# Side-chain changes at the interface of a minibinder with Sm D2

An arginine stands at the edge of the binding site on small nuclear ribonucleoprotein Sm D2, in the loop that follows a strand of isoleucine, valine and leucine residues. This target is a core protein of the spliceosomal Sm ring, and the binder is a helical miniprotein of 94 residues. All structures and outcomes described here are computational predictions, and none is an experimental measurement.

Target sequence: MSWSSLLNKPKSEMTPEELQKREEEEFNTGPLSVLTQSVKNNTQVLINCRNNKKLLGRVKAFDRHCNMVLENVKEMWTEVPKSGKGKKKSKPVNKDRYISKMFLRGDSVIVVLRNPLIAGK

Starting binder sequence: SDYDSPFGPEAIDFIEKIEEAFRSEDFEDELEELFSRPSRRNLIRFARYQIYLLAAKELTPQERRMYRFFRRLLRLLRAGASDYSAAVEAMRRQ

Structure prediction before any mutation:
């Protein structure tokens, strides 16, 4: 069953098997293929989140809403120290931590990047 | 060095440059180096993903600039622009 055949058929006319294959083709060729390739190739992605956190990690699993299970995550952010008196201008300080496994809600995801220059061999 | 992974510093630099670029009025030029690195195919994939991520959300002004830009970028790459620079040149012709 070909990808183009499934694209030309209304979902209401599809069997459960055809619907599953269409979803698989969408993950392989559609906008979410960057996540599919991370899962398949065990490669890192870099994620920018709305909470001002950046995550560098490997995608273990994901869904169509971009909810993700990530592994070996380096979580990175900046903090601006608060002066007690406001006498000095504060510069951002870079922070990070390691998270072995985490769940990420898709609605907090702004950017996901797979960079061939940063992938392993 | 205090880096934990040889892949971490490049990735952090890359996404920080994207984030910083969209705060600037000249973001197309600031993204030139970054978006000249991936192949045309990978840039198209990235743009499709960014559009998908942002389409169903209430967007901040910065995120709205990102969304509109990636829609234009994707359109021009699909229309035949060979790379990022060609697409941006086409954007400037209107």

Each trial modifies the baseline, meaning the best design so far, and is compared with it. Target residues are always identified as such, and all other residues belong to the binder.

## Helix 1 and the target's strands

Trial 1 combines E16→N with K57→L, and predicted binding is weaker. In the starting design, E16 on helix 1 lies against target K54, while K57, in the loop after helix 3, lies against target D107. Both changes remove a charge from beside an opposite one, which may account for the loss. The variant cannot be placed reliably on the target, so its contacts are unknown.

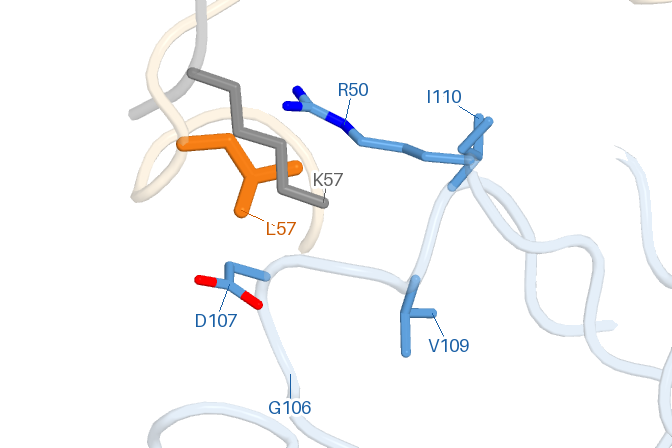
K57→L is shown near target R50, G106 and D107, with the old side chain in gray, the new one in orange and target residues in blue. Each close-up shows one of several predicted models, with close polar atoms joined by dashes; the text counts only contacts that most of the models share.

In trial 2, I15→H and N42→L greatly reduce predicted binding. I15 sits among target L46, N48, K54 and V111, whereas N42 on helix 3 has no consistent partner. No dependable model of the new complex emerges. A polar imidazole plausibly suits this partly hydrophobic patch poorly, although the two changes are not separated.

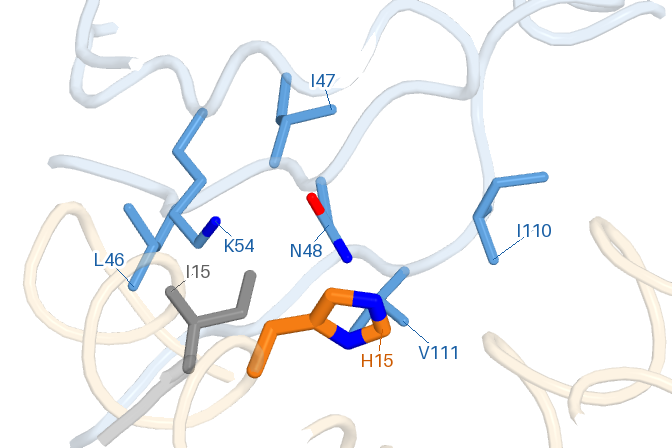
I15→H is shown among target L46, N48, K54 and V111, with the variant laid onto the earlier design's pose.

Trial 3 introduces I12→L and L53→K, and predicted binding is much weaker. I12 only grazes target L46 and M76, but L53 on helix 3 rests against target C66, V109 and V111. Burying a lysine charge on that nonpolar surface would be costly. This is the likelier explanation, though the variant's position is uncertain and I12→L may contribute.

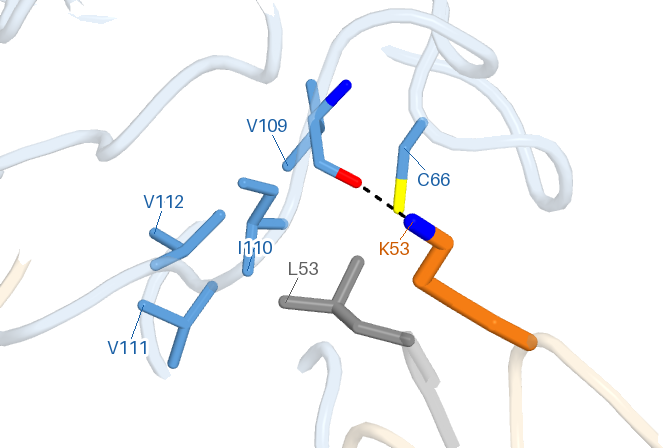
L53→K is shown with target C66, V109, I110, V111 and V112.

With I15→F and F46→M in trial 4, predicted binding is reduced. I15 and F46 both reach target V111 in the baseline, and F46 also meets target L113. The bound arrangement of the variant is unresolved. A ring may be too bulky at position 15, or a flexible methionine may cover the strand less well than phenylalanine at position 46.

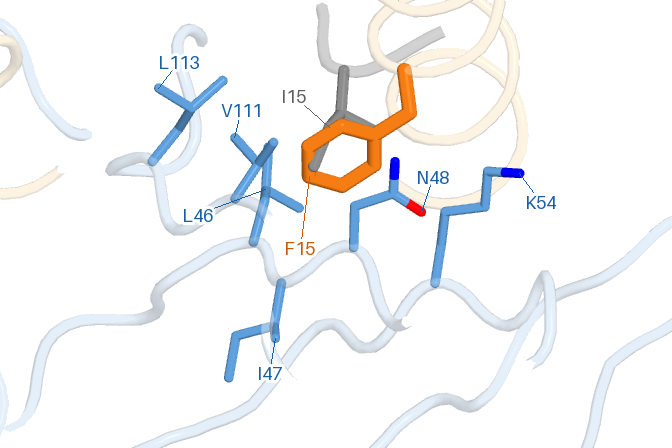
I15→F is shown with target L46, N48, K54, V111 and L113.

Trial 5 pairs I15→D with E63→N, and predicted binding falls sharply. The first change puts a carboxylate where isoleucine meets target L46 and V111. The second removes the charge with which E63, on helix 4, forms a salt bridge to target R50. Either could be damaging, and there is no trustworthy structure to distinguish them. The starting design remains the baseline.

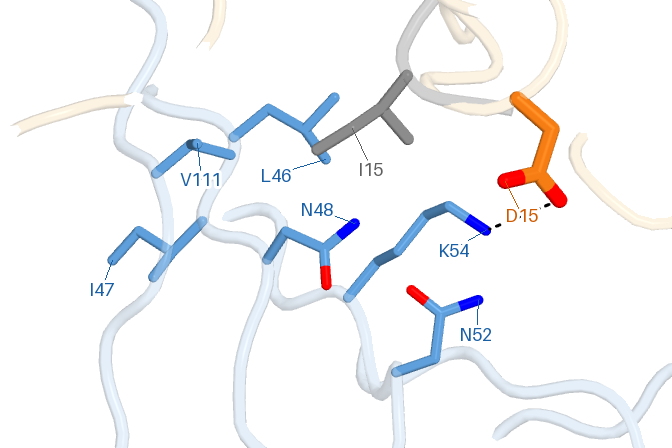
I15→D is shown with target L46, N48, K54 and V111.

Trial 6 makes the single change E16→D, and predicted binding is improved. Glutamate simply lies against target K54, whereas aspartate, shorter by one methylene, forms a salt bridge with it. The shorter side chain appears to position its charge better. Elsewhere, E19 gives up its own salt bridge to that lysine, S5 gains a hydrogen bond to target Q44, and P38 and F46 reach target I118. D16 is carried forward.

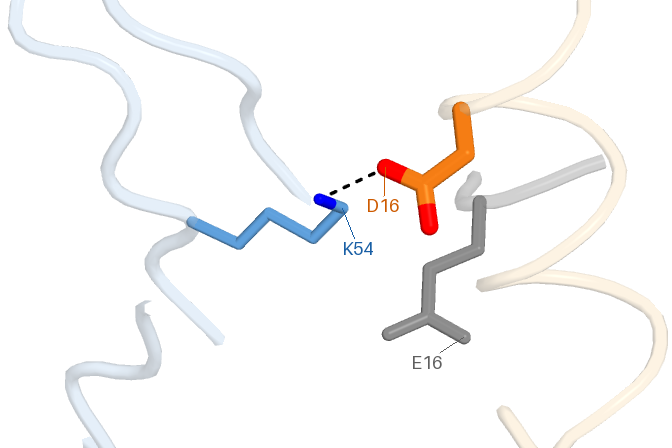
E16→D is shown beside target K54.

Predicted binding is weaker with D16→L in trial 7. Leucine cannot keep the salt bridge to target K54, and the variant has no well-defined placement. Taken with the asparagine and glutamate variants, this suggests that position 16 benefits from both a negative charge and a short reach.

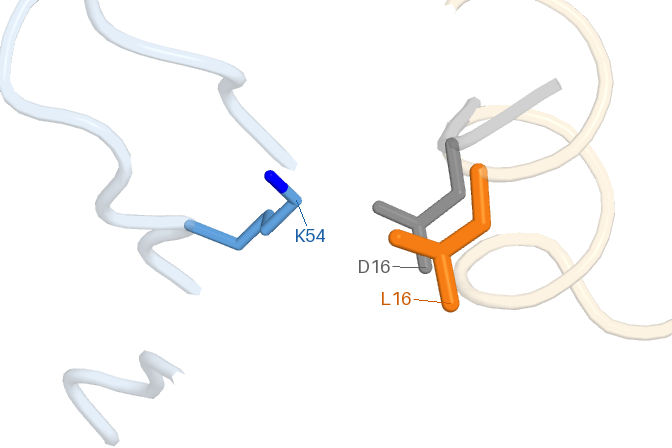
D16→L is shown beside target K54.

In trial 8, I15→L and E58→P leave predicted binding essentially unchanged. Leucine meets the same target residues as isoleucine: L46, N48, K54, V111 and L113. Position 58 hydrogen-bonds to target R50 through its backbone, and proline preserves that bond. R37 loses a hydrogen bond to the backbone of target A119 without evident cost. Neither change is retained.

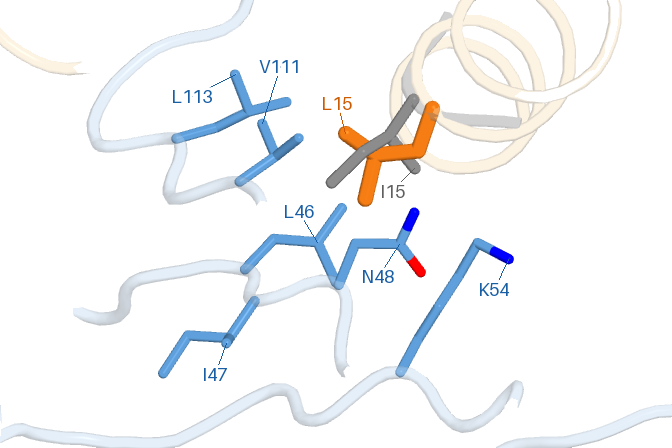
I15→L is shown with target L46, N48, K54, V111 and L113.

Trial 9 combines E19→V with R48→E, and predicted binding is stronger. The hydrogen bond from E19 to target N48 gives way to close contact between valine and the same residue. On helix 3, R48 lies against target G30, while E48 only brushes target P31. I15 trades target K54 for target I47, and D16 settles against the lysine. K57 loses a hydrogen bond to the backbone of target G106 and approaches the like charge of target R50. Helix 1 may be seated better, but neither change can be credited alone. Both enter the baseline.

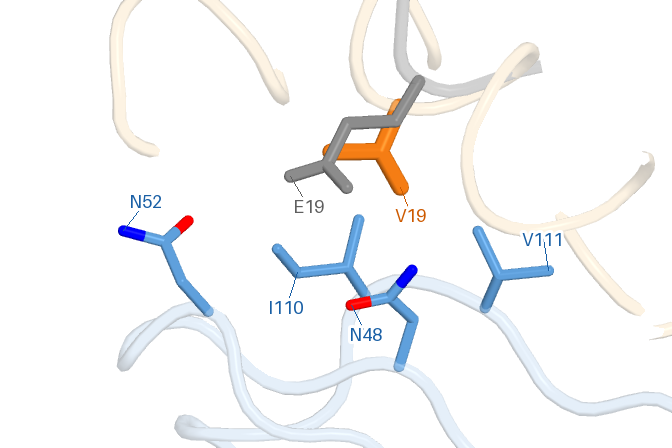
E19→V is shown with target N48, N52, I110 and V111.

## The rim of the interface

In trial 10, P38→E and E63→M reduce predicted binding. The loop residue P38 rests on target I118, which glutamate scarcely reaches. Methionine at position 63 stays against target R50 but cannot form the salt bridge, and the hydrogen bonds of nearby K57 rearrange. Both variants that neutralize E63 fare poorly, which is consistent with a useful charge pair, although each also carries another change.

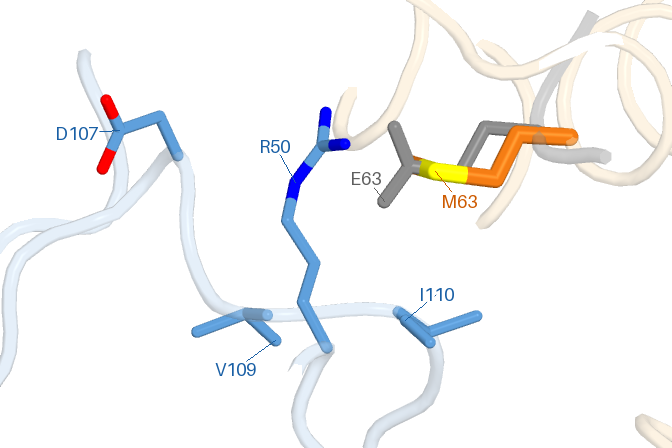
E63→M is shown with target R50, D107, V109 and I110.

Trial 11 tests S36→Q, and predicted binding is about the same. Neither side chain at this helix 2 position makes lasting contact with the target, which probably explains the indifference. The baseline keeps serine.

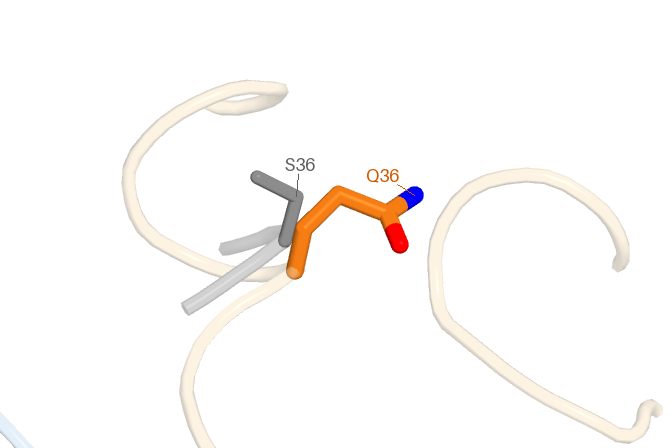
S36→Q is shown with no target residue close enough to be drawn.

F14→Y and S36→G, in trial 12, also leave predicted binding unchanged. F14 touches target L113, I118 and A119, and tyrosine keeps only the latter pair. Meanwhile I12 gains contact with target M76 and I15 regains target K54, so gains and losses may offset one another. Position 36 still has no steady partner, and the baseline stands.

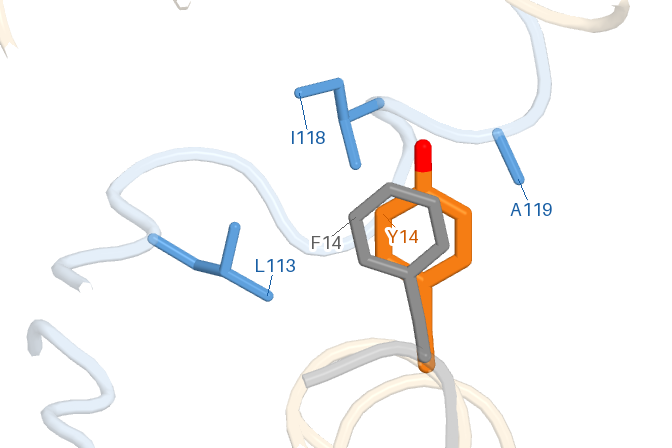
F14→Y is shown with target L113, I118 and A119.

Trial 13 joins S5→F to E58→P, with no appreciable effect on predicted binding. S5 lightly touches target Q44 and L56, whereas phenylalanine lies against target L113, and Y3 now engages target R114 and P116. Proline again keeps the backbone hydrogen bond to target R50. However, F14, I15 and D16 lose close contact with target I118, I47 and K54, respectively. The N-terminal loop seems to gain at the expense of helix 1, and the variant is set aside.

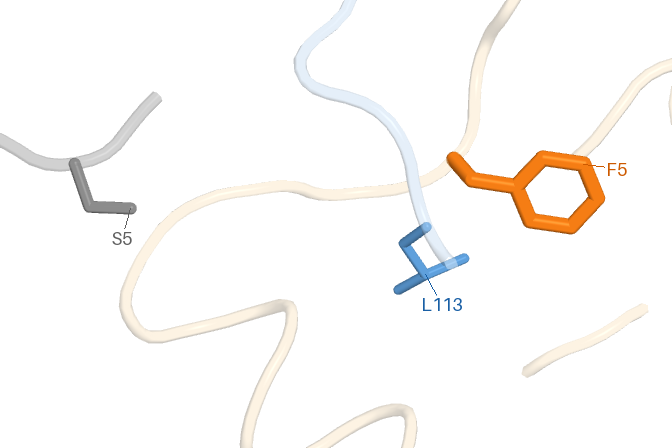
S5→F is shown beside target L113, with the old binder laid onto the new pose.

After R23→K in trial 14, predicted binding is unchanged. The change conserves a positive charge at a helix 1 position where neither residue consistently meets the target. R23 stays in the baseline.

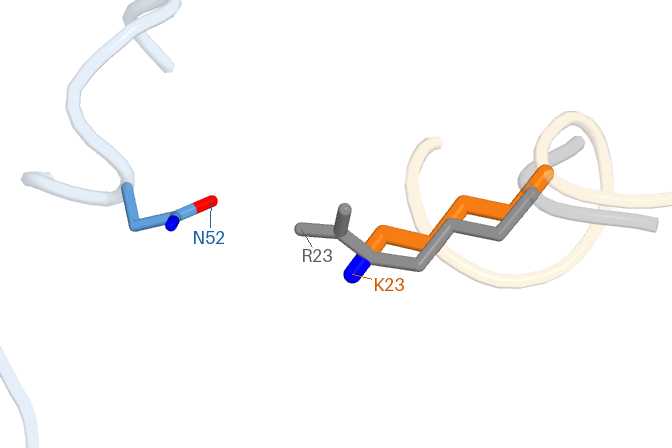
R23→K is shown near target N52.

## Helix 3 and the target's C-terminal strand and loop

Trial 15 combines F14→Y with Y49→D, and predicted binding is much stronger. Y49 lies against target P31 and V34. Aspartate keeps the valine contact and adds a salt bridge to target R114, the arginine at the edge of the site. Binder R45, whose like charge is near that arginine from the start, now rests against it, and the carboxylate may ease their repulsion.

Y14 behaves as in trial 12, so Y49→D is the probable source of the gain, although it is not tested alone. I12 also reaches target M76, and V19 reaches target V111. Q50 loses its contacts with target I110 and V111, and Y52 leaves target P31. Both changes are carried forward.

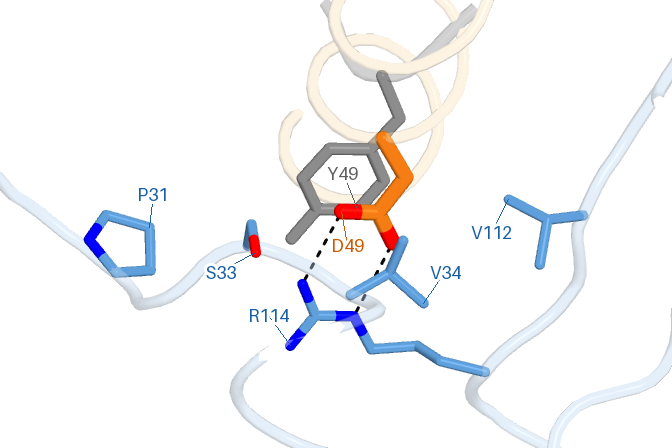
Y49→D is shown with target P31, S33, V34, V112 and R114.

In trial 16, F46→Y greatly weakens predicted binding. Both rings contact target V111, L113 and I118, and the only loss is between Y52 and target V34, so the contacts do not explain the size of the effect. One possibility is that the added hydroxyl is buried among nonpolar side chains without a hydrogen-bond partner.

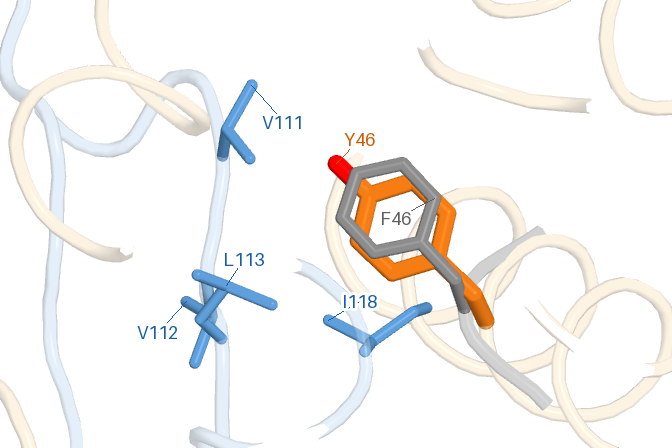
F46→Y is shown with target V111, V112, L113 and I118.

Trial 17 introduces P6→W, and predicted binding stays level. Tryptophan keeps proline's contact with target P116, extends to target T43 and makes a backbone hydrogen bond to target Q44, while F7 loses contact with target R114. As in trial 13, a larger side chain in this loop brings no net benefit, and it is not kept.

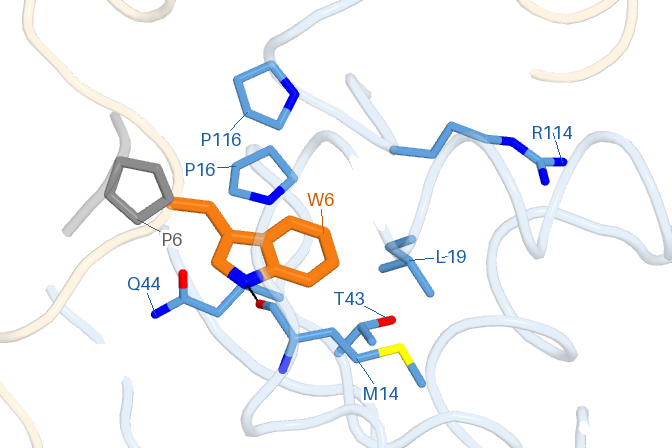
P6→W is shown with target T43, Q44, R114 and P116.

With Q50→V and L53→V in trial 18, predicted binding is reduced. Q50 hydrogen-bonds to the backbone of target V112, whereas V50 offers only nonpolar contact with target V111. L53 spans target V34, L35, C66 and V112, but the shorter V53 reaches only target V109 and V112. Contacts elsewhere shift in both directions. The lost hydrogen bond, the shorter reach and valine's low helix propensity could all contribute.

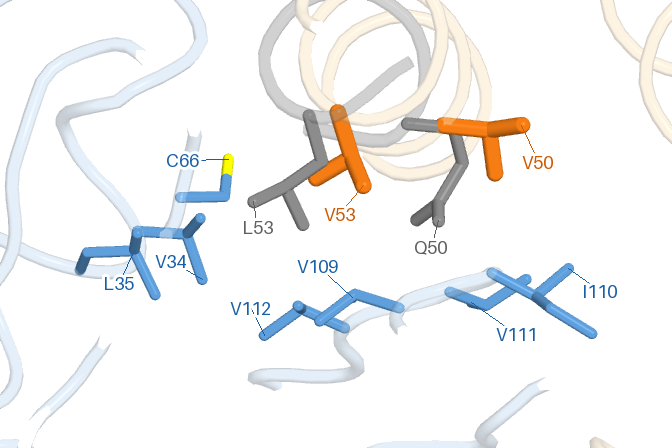
L53→V and Q50→V are shown with target V34, L35, C66, V109, V111 and V112.

## The interface as a whole

The best design is that of trial 15, which carries F14→Y, E16→D, E19→V, R48→E and Y49→D. Its interface is modelled with confidence, and its predicted binding is much stronger than that of the starting design.

Final binder sequence: SDYDSPFGPEAIDYIDKIVEAFRSEDFEDELEELFSRPSRRNLIRFAEDQIYLLAAKELTPQERRMYRFFRRLLRLLRAGASDYSAAVEAMRRQ

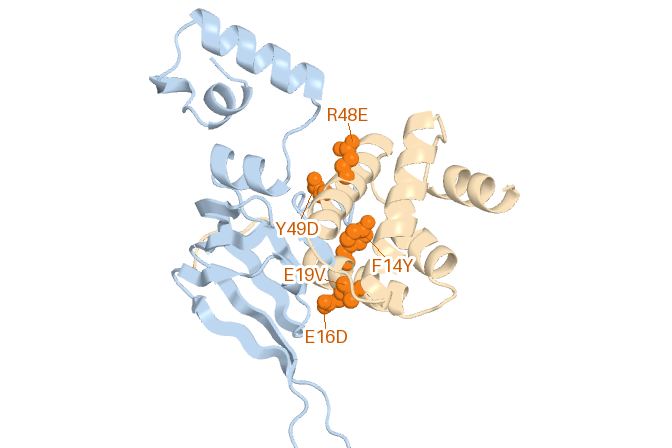
The final complex is shown with the target in pale blue, the binder in pale orange and the side chains that differ from the start as orange spheres.

The predictions favor a hydrophobic core over target V111, V112, L113 and their neighbors, formed by isoleucine or leucine at binder position 15, phenylalanine at 46 and leucine at 53. Around it, they favor acidic side chains facing the target's basic ones: D16 at target K54, D49 at target R114 and, less certainly, E63 at target R50. V19 and the hydrogen-bonding Q50 also belong to the preferred arrangement, though their support comes from paired changes.

The predictions most clearly disfavor a ring hydroxyl at position 46 and loss of the charge at 16. Paired changes also argue against polar or aromatic residues at 15 and a charged or shorter residue at 53. Little is expected from enlarging positions 5 and 6, or from varying 23, 36 and 58, whose side chains make no steady contact with the target.